Target: GIY-YIG nuclease family protein from Nitrospinota, sequence MPTQKDNLQSAIKSIIQLGGIDESQLNPLPSSGSYALIIDVARKINLRPEKPWTIEPGIYIYAGRASRSLPARLERHKKRVKPIHWHIDWITTHRSAKIMNTIILPDHPEQECAIIRALVSTTSSSFPFRRYGSSDCKEGCPAHLIMIANSKRPYIA

Starting binder: NDEEIERKLRELQQSADKSSNEEFLKNLREFKKKYGDTKFWEEAKEFKLEIKEMYDLKEEILKILHN

Co-folded model of the target and the binder:
Amino acid sequence: MPTQKDNLQSAIKSIIQLGGIDESQLNPLPSSGSYALIIDVARKINLRPEKPWTIEPGIYIYAGRASRSLPARLERHKKRVKPIHWHIDWITTHRSAKIMNTIILPDHPEQECAIIRALVSTTSSSFPFRRYGSSDCKEGCPAHLIMIANSKRPYIA
Amino acid sequence: NDEEIERKLRELQQSADKSSNEEFLKNLREFKKKYGDTKFWEEAKEFKLEIKEMYDLKEEILKILHN
């Protein structure tokens, strides 16, 4: 069984192989593109009754796109206080979740589902919620939120 | 009293998202100085471990991205 560390490495490298670039290495940020948010969920998130799911602790990747104003879209994801408009907002506004990094495929907003396909083909991953964030997807992706590690966080001394 | 100390612990926990690791550790040391003899210190130590794991994960992600 791959370790949490092995699965995380495989996930990130597969996105880099698609042309993904760490957000910190892009200045200025492109106006359009696809992106992967690496999200750490430290404690179980219970979204009931508003939503029919709970989110287990672990490392998740959310795939998104912006045809324009990508920097504004990414900045909005990082805000913890905002009106809920997107499914992902329920997670990014929760205190137990934190965006650790963003990887961007510049100038290719059409590559959103390719991120998910690459993760499925290169990692031991799961879709905790079918159709999560993929209602507009025409390529048939099961969801745009994918769990790549179910971590109980190792004790560190 | 216990109610005040618990409030201070919640403030420490809530501030972790907005502080640097250095600032969080400073605040935690101050909490230990004042309240290290209380039952609330065990919970603060557990939270310190949670925060350390978060920063260790960030470091690991950056290593992967930059290799």

Everything here, structures and binding outcomes alike, is computed rather than measured.

Take the starting binder as the first parent, the best design so far. Would D17Q and L65Y together hurt how it sticks to the target? Yes, the pair is predicted to hurt, so the parent stays. Position 17 is in the binder's first helix and position 65 near the end of its third. Neither the parent nor the variant has a placement on the target that the model trusts, so no contacts can explain the loss. The chemistry is still clear: D17Q removes a negative charge, and L65Y swaps a greasy side chain for a larger aromatic one with a hydroxyl.

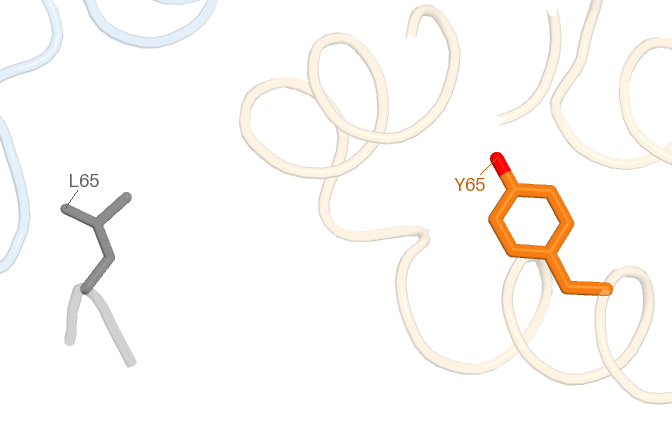
L65Y on the binder, old side chain gray and new one orange, with the old binder laid onto the new pose and no target residue (blue in these views) close enough to be drawn. Dashes in these pictures mark polar contacts in a single prediction; the text follows the consensus of the predictions, so the two can differ.

Would you expect Q13Y with M54H to help the binder engage the target? Yes, the pair should help a great deal, and this variant becomes the parent. The model now commits to a placement. Tyr13, in the first helix, hydrogen-bonds to target Arg95 and lies against it. His54, in the third helix, hydrogen-bonds to target Asp40 and also touches Lys98 and Met100. A plausible reason is that histidine offers the acidic Asp40 a polar partner that methionine cannot. The two substitutions arrive together, so their shares are unknown.

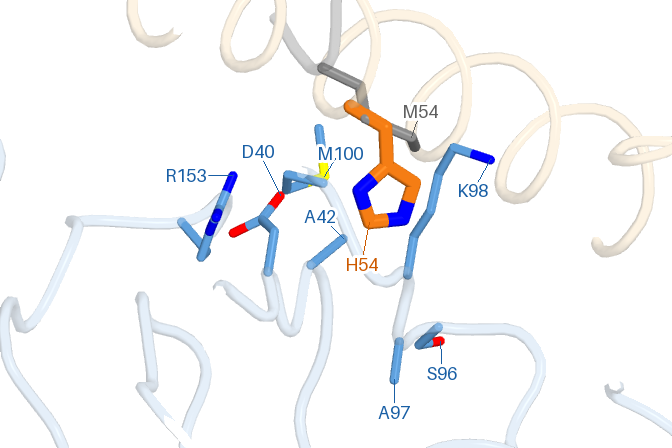
M54H on the binder, with target residues including Asp40, Lys98 and Met100.

Categorise L28F, E43D and E53V, made together: affinity-enhancing, affinity-reducing or affinity-neutral? Affinity-reducing, by a wide predicted margin, so the parent is kept. In the parent, Leu28 in the second helix has no lasting contact with the target. On the third helix, Glu43 pairs with target Arg95, and Glu53 with target Arg43 and Arg153. The variant has no trusted placement, so its new contacts are unknown. E53V does remove a negative charge that faced two arginines, which may contribute, but three changes at once leave the cause open.

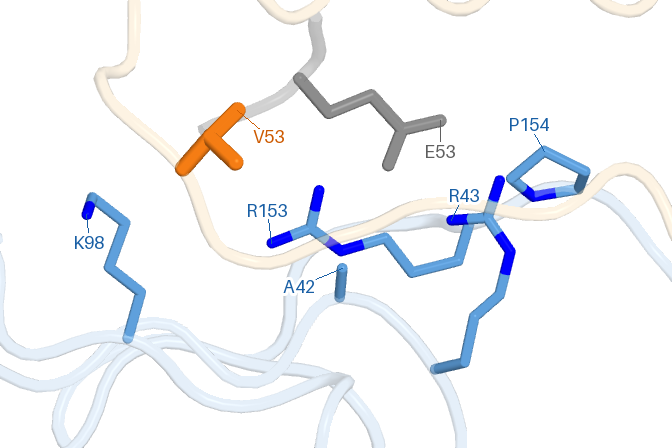
E53V on the binder, with the variant laid onto the earlier design's pose, near target Arg43 and Arg153.

Gain, loss or no change from E43D plus H66F? Loss, and a large one in the prediction; the parent stands. Glu43 makes a salt bridge to target Arg95 in the parent, while His66, near the end of the third helix, touches nothing steadily. The variant again loses its reliable placement. Aspartate keeps the charge but is one carbon shorter, so it may reach Arg95 less well here. That is only an inference, since H66F came along with it.

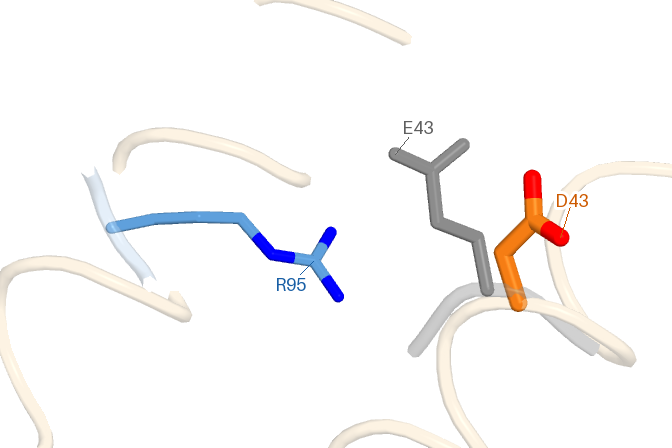
E43D on the binder, with the variant laid onto the earlier design's pose, near target Arg95.

Would E53V, D56E and L57T hurt how this binder sticks to the target? Yes, they are predicted to hurt badly, and the parent is unchanged. All three sit on the third helix. Glu53 bridges target Arg43 and Arg153, Leu57 rests on target Asp40, Ile59 and Met100, and Asp56 has no stable partner. The model cannot place the variant with confidence, so what the new side chains do is unknown. Losing the charge at 53 is one possible reason, and the set does not isolate it.

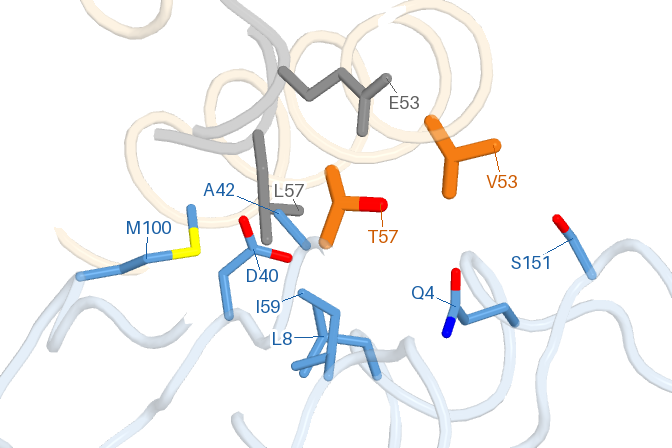
L57T and E53V on the binder, near target Asp40, Ile59 and Met100.

Would you expect D17I and I61S to help this binder engage the target? No, together they should hinder it severely, so the parent carries on. Asp17 forms salt bridges with target Arg80 and Lys98; Ile17 merely lies against Lys98. On the third helix, Ile61 sits against target Ile12, Met100 and Asn101, whereas Ser61 keeps only a hydrogen bond to Asn101. The likely reason is a double mismatch, a greasy side chain facing positive charge and a small polar one facing a largely nonpolar patch. Lys58 also loses its hydrogen bonds to Asn101 and the backbone of Met100.

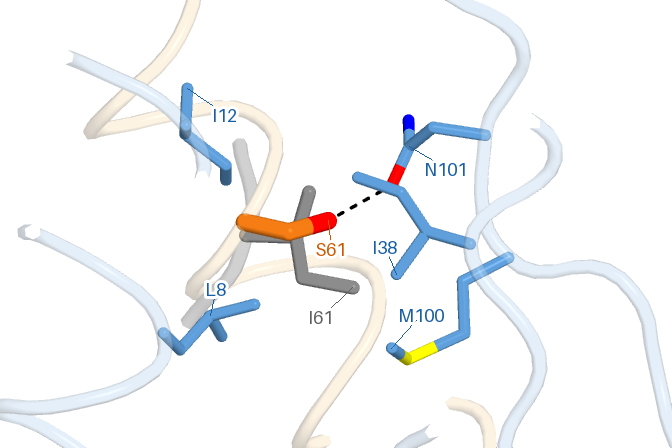
I61S on the binder, near target Ile12, Met100 and Asn101.

Categorise L49E, H54M and L57I, all on the third helix: affinity-enhancing, affinity-reducing or affinity-neutral? Affinity-reducing, the model predicts, and the parent remains. Leu49 only grazes target Arg43, and Glu49 finds no steady partner. Met54 keeps contact with target Lys98 but loses Asp40 and Met100. Ile57 has just a light touch on Asp40, Ile59 and Arg153, where Leu57 sat firmly against Asp40, Ile59 and Met100. The whole binder also settles differently, which blurs the blame, though losing histidine's polar link to Asp40 probably matters.

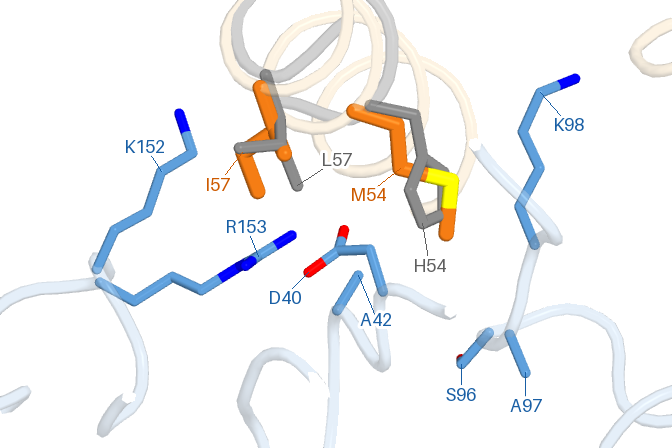
H54M and L57I on the binder, near target Asp40, Lys98 and Arg153.

Gain, loss or no change from D56E, L57T and E59K? Gain, a clear one in the prediction, and this variant becomes the parent. Thr57 still touches target Asp40, Ile59 and Met100, and adds a hydrogen bond to Asp40. A small side chain with a hydroxyl plausibly suits a spot that is part acidic, part nonpolar. His54 also gains a hydrogen bond to the backbone of target Ser96. Positions 56 and 59 have no lasting target contact before or after, so the contacts show no role for them. L57T and D56E were also in the earlier set that failed with E53V, so company matters.

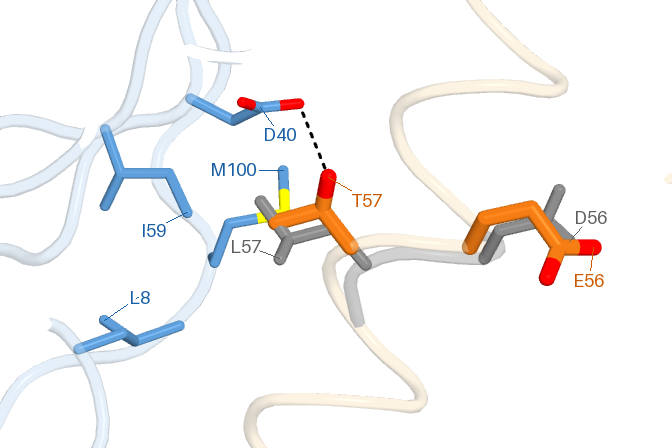
L57T and D56E on the binder, near target Asp40, Ile59 and Met100.

Would N21Y, I51Q and E53V hurt how this binder sticks to the target? No, they should help, actually, and this variant is the new parent. Tyr21, in the second helix, has no steady target contact, and Gln51 only skims target Lys98. Glu53 had been bridging target Arg43; Val53 instead lies against target Ala42, a nonpolar match. Neighbouring Glu50 now bridges Arg43 and touches Ile156, which may cover the charge lost at 53. Thr57 gains a hydrogen bond to Arg153, while Asp17 loses its bridge to Lys98. No single substitution can claim the gain.

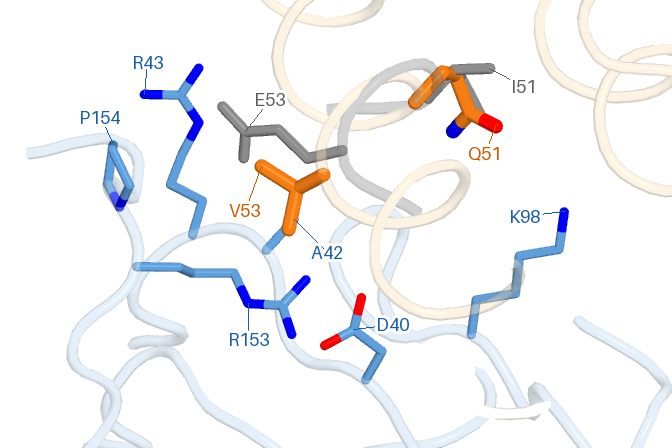
E53V and I51Q on the binder, near target Ala42, Arg43 and Lys98.

Would you expect K8A with K33S to help this binder engage the target? No, engagement seems unaffected in the prediction, and the parent stays. Position 8 lies in the first helix and position 33 in the second. Neither lysine had a lasting target contact, and neither replacement finds one. Removing two positive charges that meet nothing on the target would be expected to matter little.

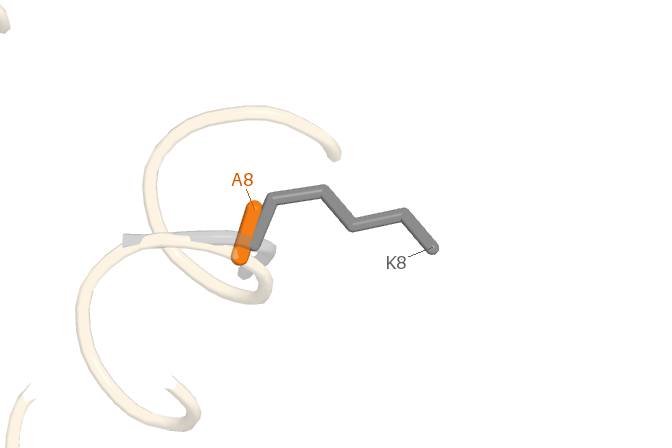
K8A on the binder, with no target residue close enough to be drawn.

Categorise D37G, L49E and H66F: affinity-enhancing, affinity-reducing or affinity-neutral? Affinity-neutral, as modelled, so the parent is retained. Residue 37, in a loop, touches nothing either way. Glu49 stays against target Ile156, as Leu49 did. Phe66 newly rests on target Asp22 and Gln25, and Leu65 on Ile12, but Glu46 loses its salt bridge to Arg43. The gains and the loss may roughly cancel.

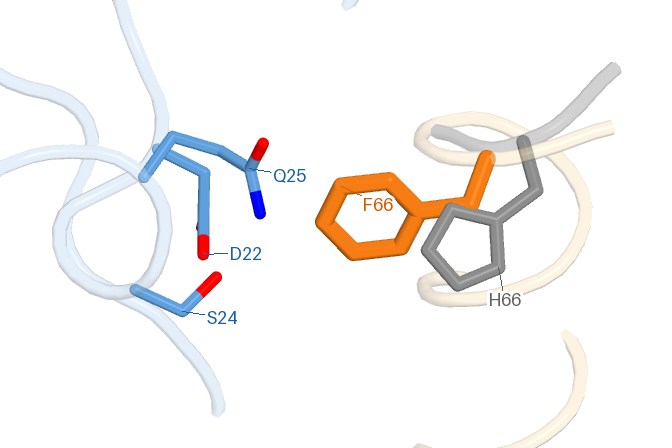
H66F on the binder, near target Asp22, Ser24 and Gln25.

Gain, loss or no change from L49E and H66F without the loop substitution? No change is predicted, and the parent holds. Glu49 now bridges target Arg43 while still touching Ile156, but Glu46 gives up its own bridge to Arg43. One acid appears to stand in for another, which would explain the flat result. Phe66 again meets Asp22 and Gln25, with no visible benefit.

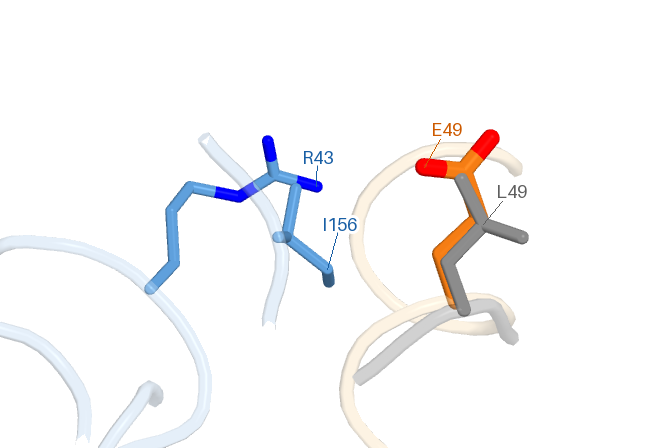
L49E on the binder, near target Arg43 and Ile156.

Would E30D and K33S hurt how this binder sticks to the target? No, likely no real effect, and the parent is kept. Both positions are on the second helix, and neither has a steady target contact before or after. E30D keeps its charge and K33S loses one, yet with no partner on the target, neither is expected to count for much.

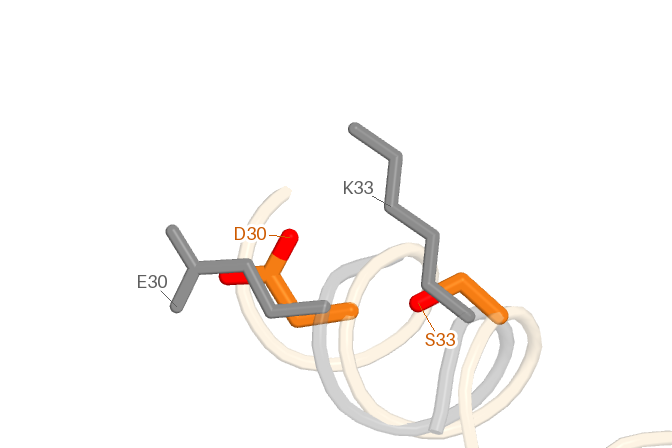
E30D and K33S on the binder, with no target residue close enough to be drawn.

Would you expect E30D, F40Y and H66F to help this binder engage the target? No, engagement seems unaffected by the model's reckoning, and the parent continues. Positions 30 and 40, the latter early in the third helix, stay clear of the target. Phe66 once more lies on target Asp22 and Gln25, Val53 adds contact with Arg153, and Leu65 with Ile12. The contacts do not explain why these additions bring no gain.

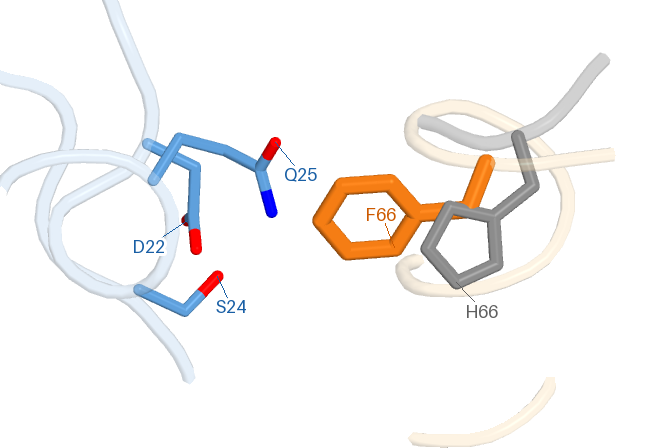
H66F on the binder, in the set with E30D and F40Y, near target Asp22, Ser24 and Gln25.

Categorise D17N, K58I and N67I: affinity-enhancing, affinity-reducing or affinity-neutral? Affinity-reducing, in the prediction, so the parent is not replaced. Asn17 hydrogen-bonds to target Arg80 and to the backbone of Lys78, but the salt bridge to Arg80 is gone. Lys58 had hydrogen-bonded to Asn101 and to the backbone of Met100; Ile58 only lies against Met100. Ile67, at the binder's end, gains contact with Asp22 and Gln25. Losing charge at 17 and polarity at 58 probably outweighs that added contact.

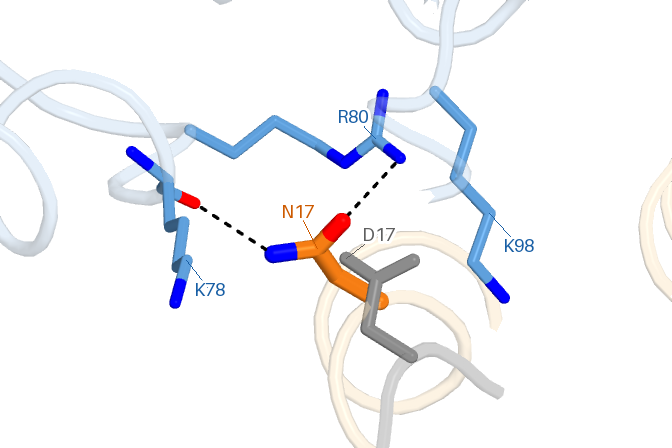
D17N on the binder, near target Lys78, Arg80 and Lys98.

Gain, loss or no change from E46Q, H54N and K58I? Loss, a severe one as predicted, and the parent survives. In the parent, Glu46 bridges target Arg43, and its backbone hydrogen-bonds there too. His54 hydrogen-bonds to Asp40, and Lys58 reaches Asn101 and the backbone of Met100. The variant has no dependable placement. E46Q removes a charge facing an arginine and K58I removes a polar group, both plausible contributors, but the three effects cannot be separated.

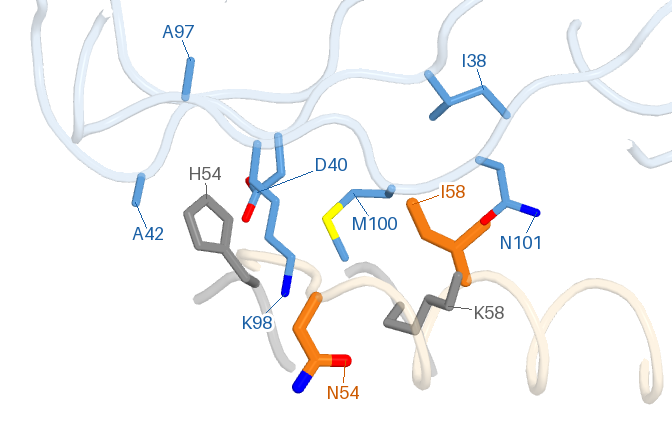
H54N and K58I on the binder, near target Asp40, Met100 and Asn101.

Would E43D, E56T and I64L hurt how this binder sticks to the target? No, likely no real effect, and the parent stays. Asp43 keeps the salt bridge to target Arg95, so the shorter acid can work in this parent. Thr56 touches Pro154, where Glu56 lightly brushed Arg153. Leu64 meets the same Leu8, Gln9 and Ile12 as Ile64, as expected for two greasy side chains of equal size. Tyr13 loses its contact with Arg95, at no visible cost.

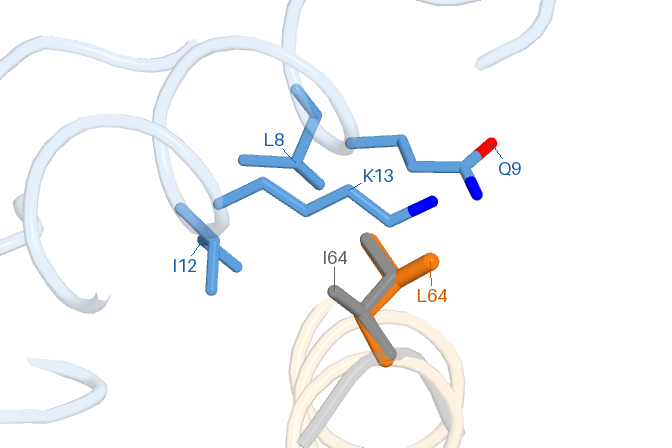
I64L on the binder, near target Leu8, Gln9 and Ile12.

The best design overall is therefore the parent that has stood since N21Y, I51Q and E53V, predicted to be far better than the start: NDEEIERKLRELYQSADKSSYEEFLKNLREFKKKYGDTKFWEEAKEFKLEQKVHYETKKEILKILHN

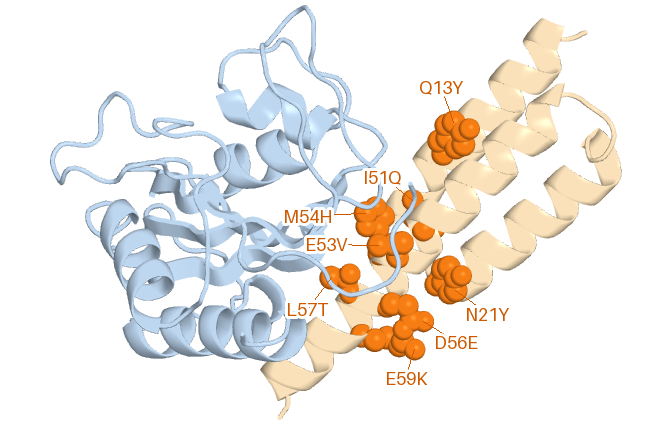
The whole final complex, target pale blue and binder pale orange, with the side chains that differ from the start as orange spheres.

What does this target want from a binder? The predictions favor a third helix that carries most of the interface, with help from the first. Acids should face the target's arginines: Glu46 and Glu50 at Arg43, Glu43 at Arg95, and Asp17 at Arg80. Aspartate at 43 is less certain, since it fits the final parent but appeared in two earlier failures.

Around target Asp40, the predictions favor His54 and Thr57, polar side chains that can also touch Met100. Lys58 suits Asn101 and the backbone of Met100. Below them, position 61 favors a greasy side chain against Ile12 and Met100, and position 64 accepts isoleucine or leucine. Val53 suits Ala42 in the final design, though it failed twice in earlier company. Tyr13 arrived with a large gain, but its contact with Arg95 may be dispensable.

The changes to avoid are uncharged side chains at 17, isoleucine at 58, serine at 61, and methionine or asparagine at 54. Each came with other substitutions, so these are leanings rather than proofs. Positions 8, 30 and 33 look free to vary, and extra contact from Phe66 brings no predicted gain.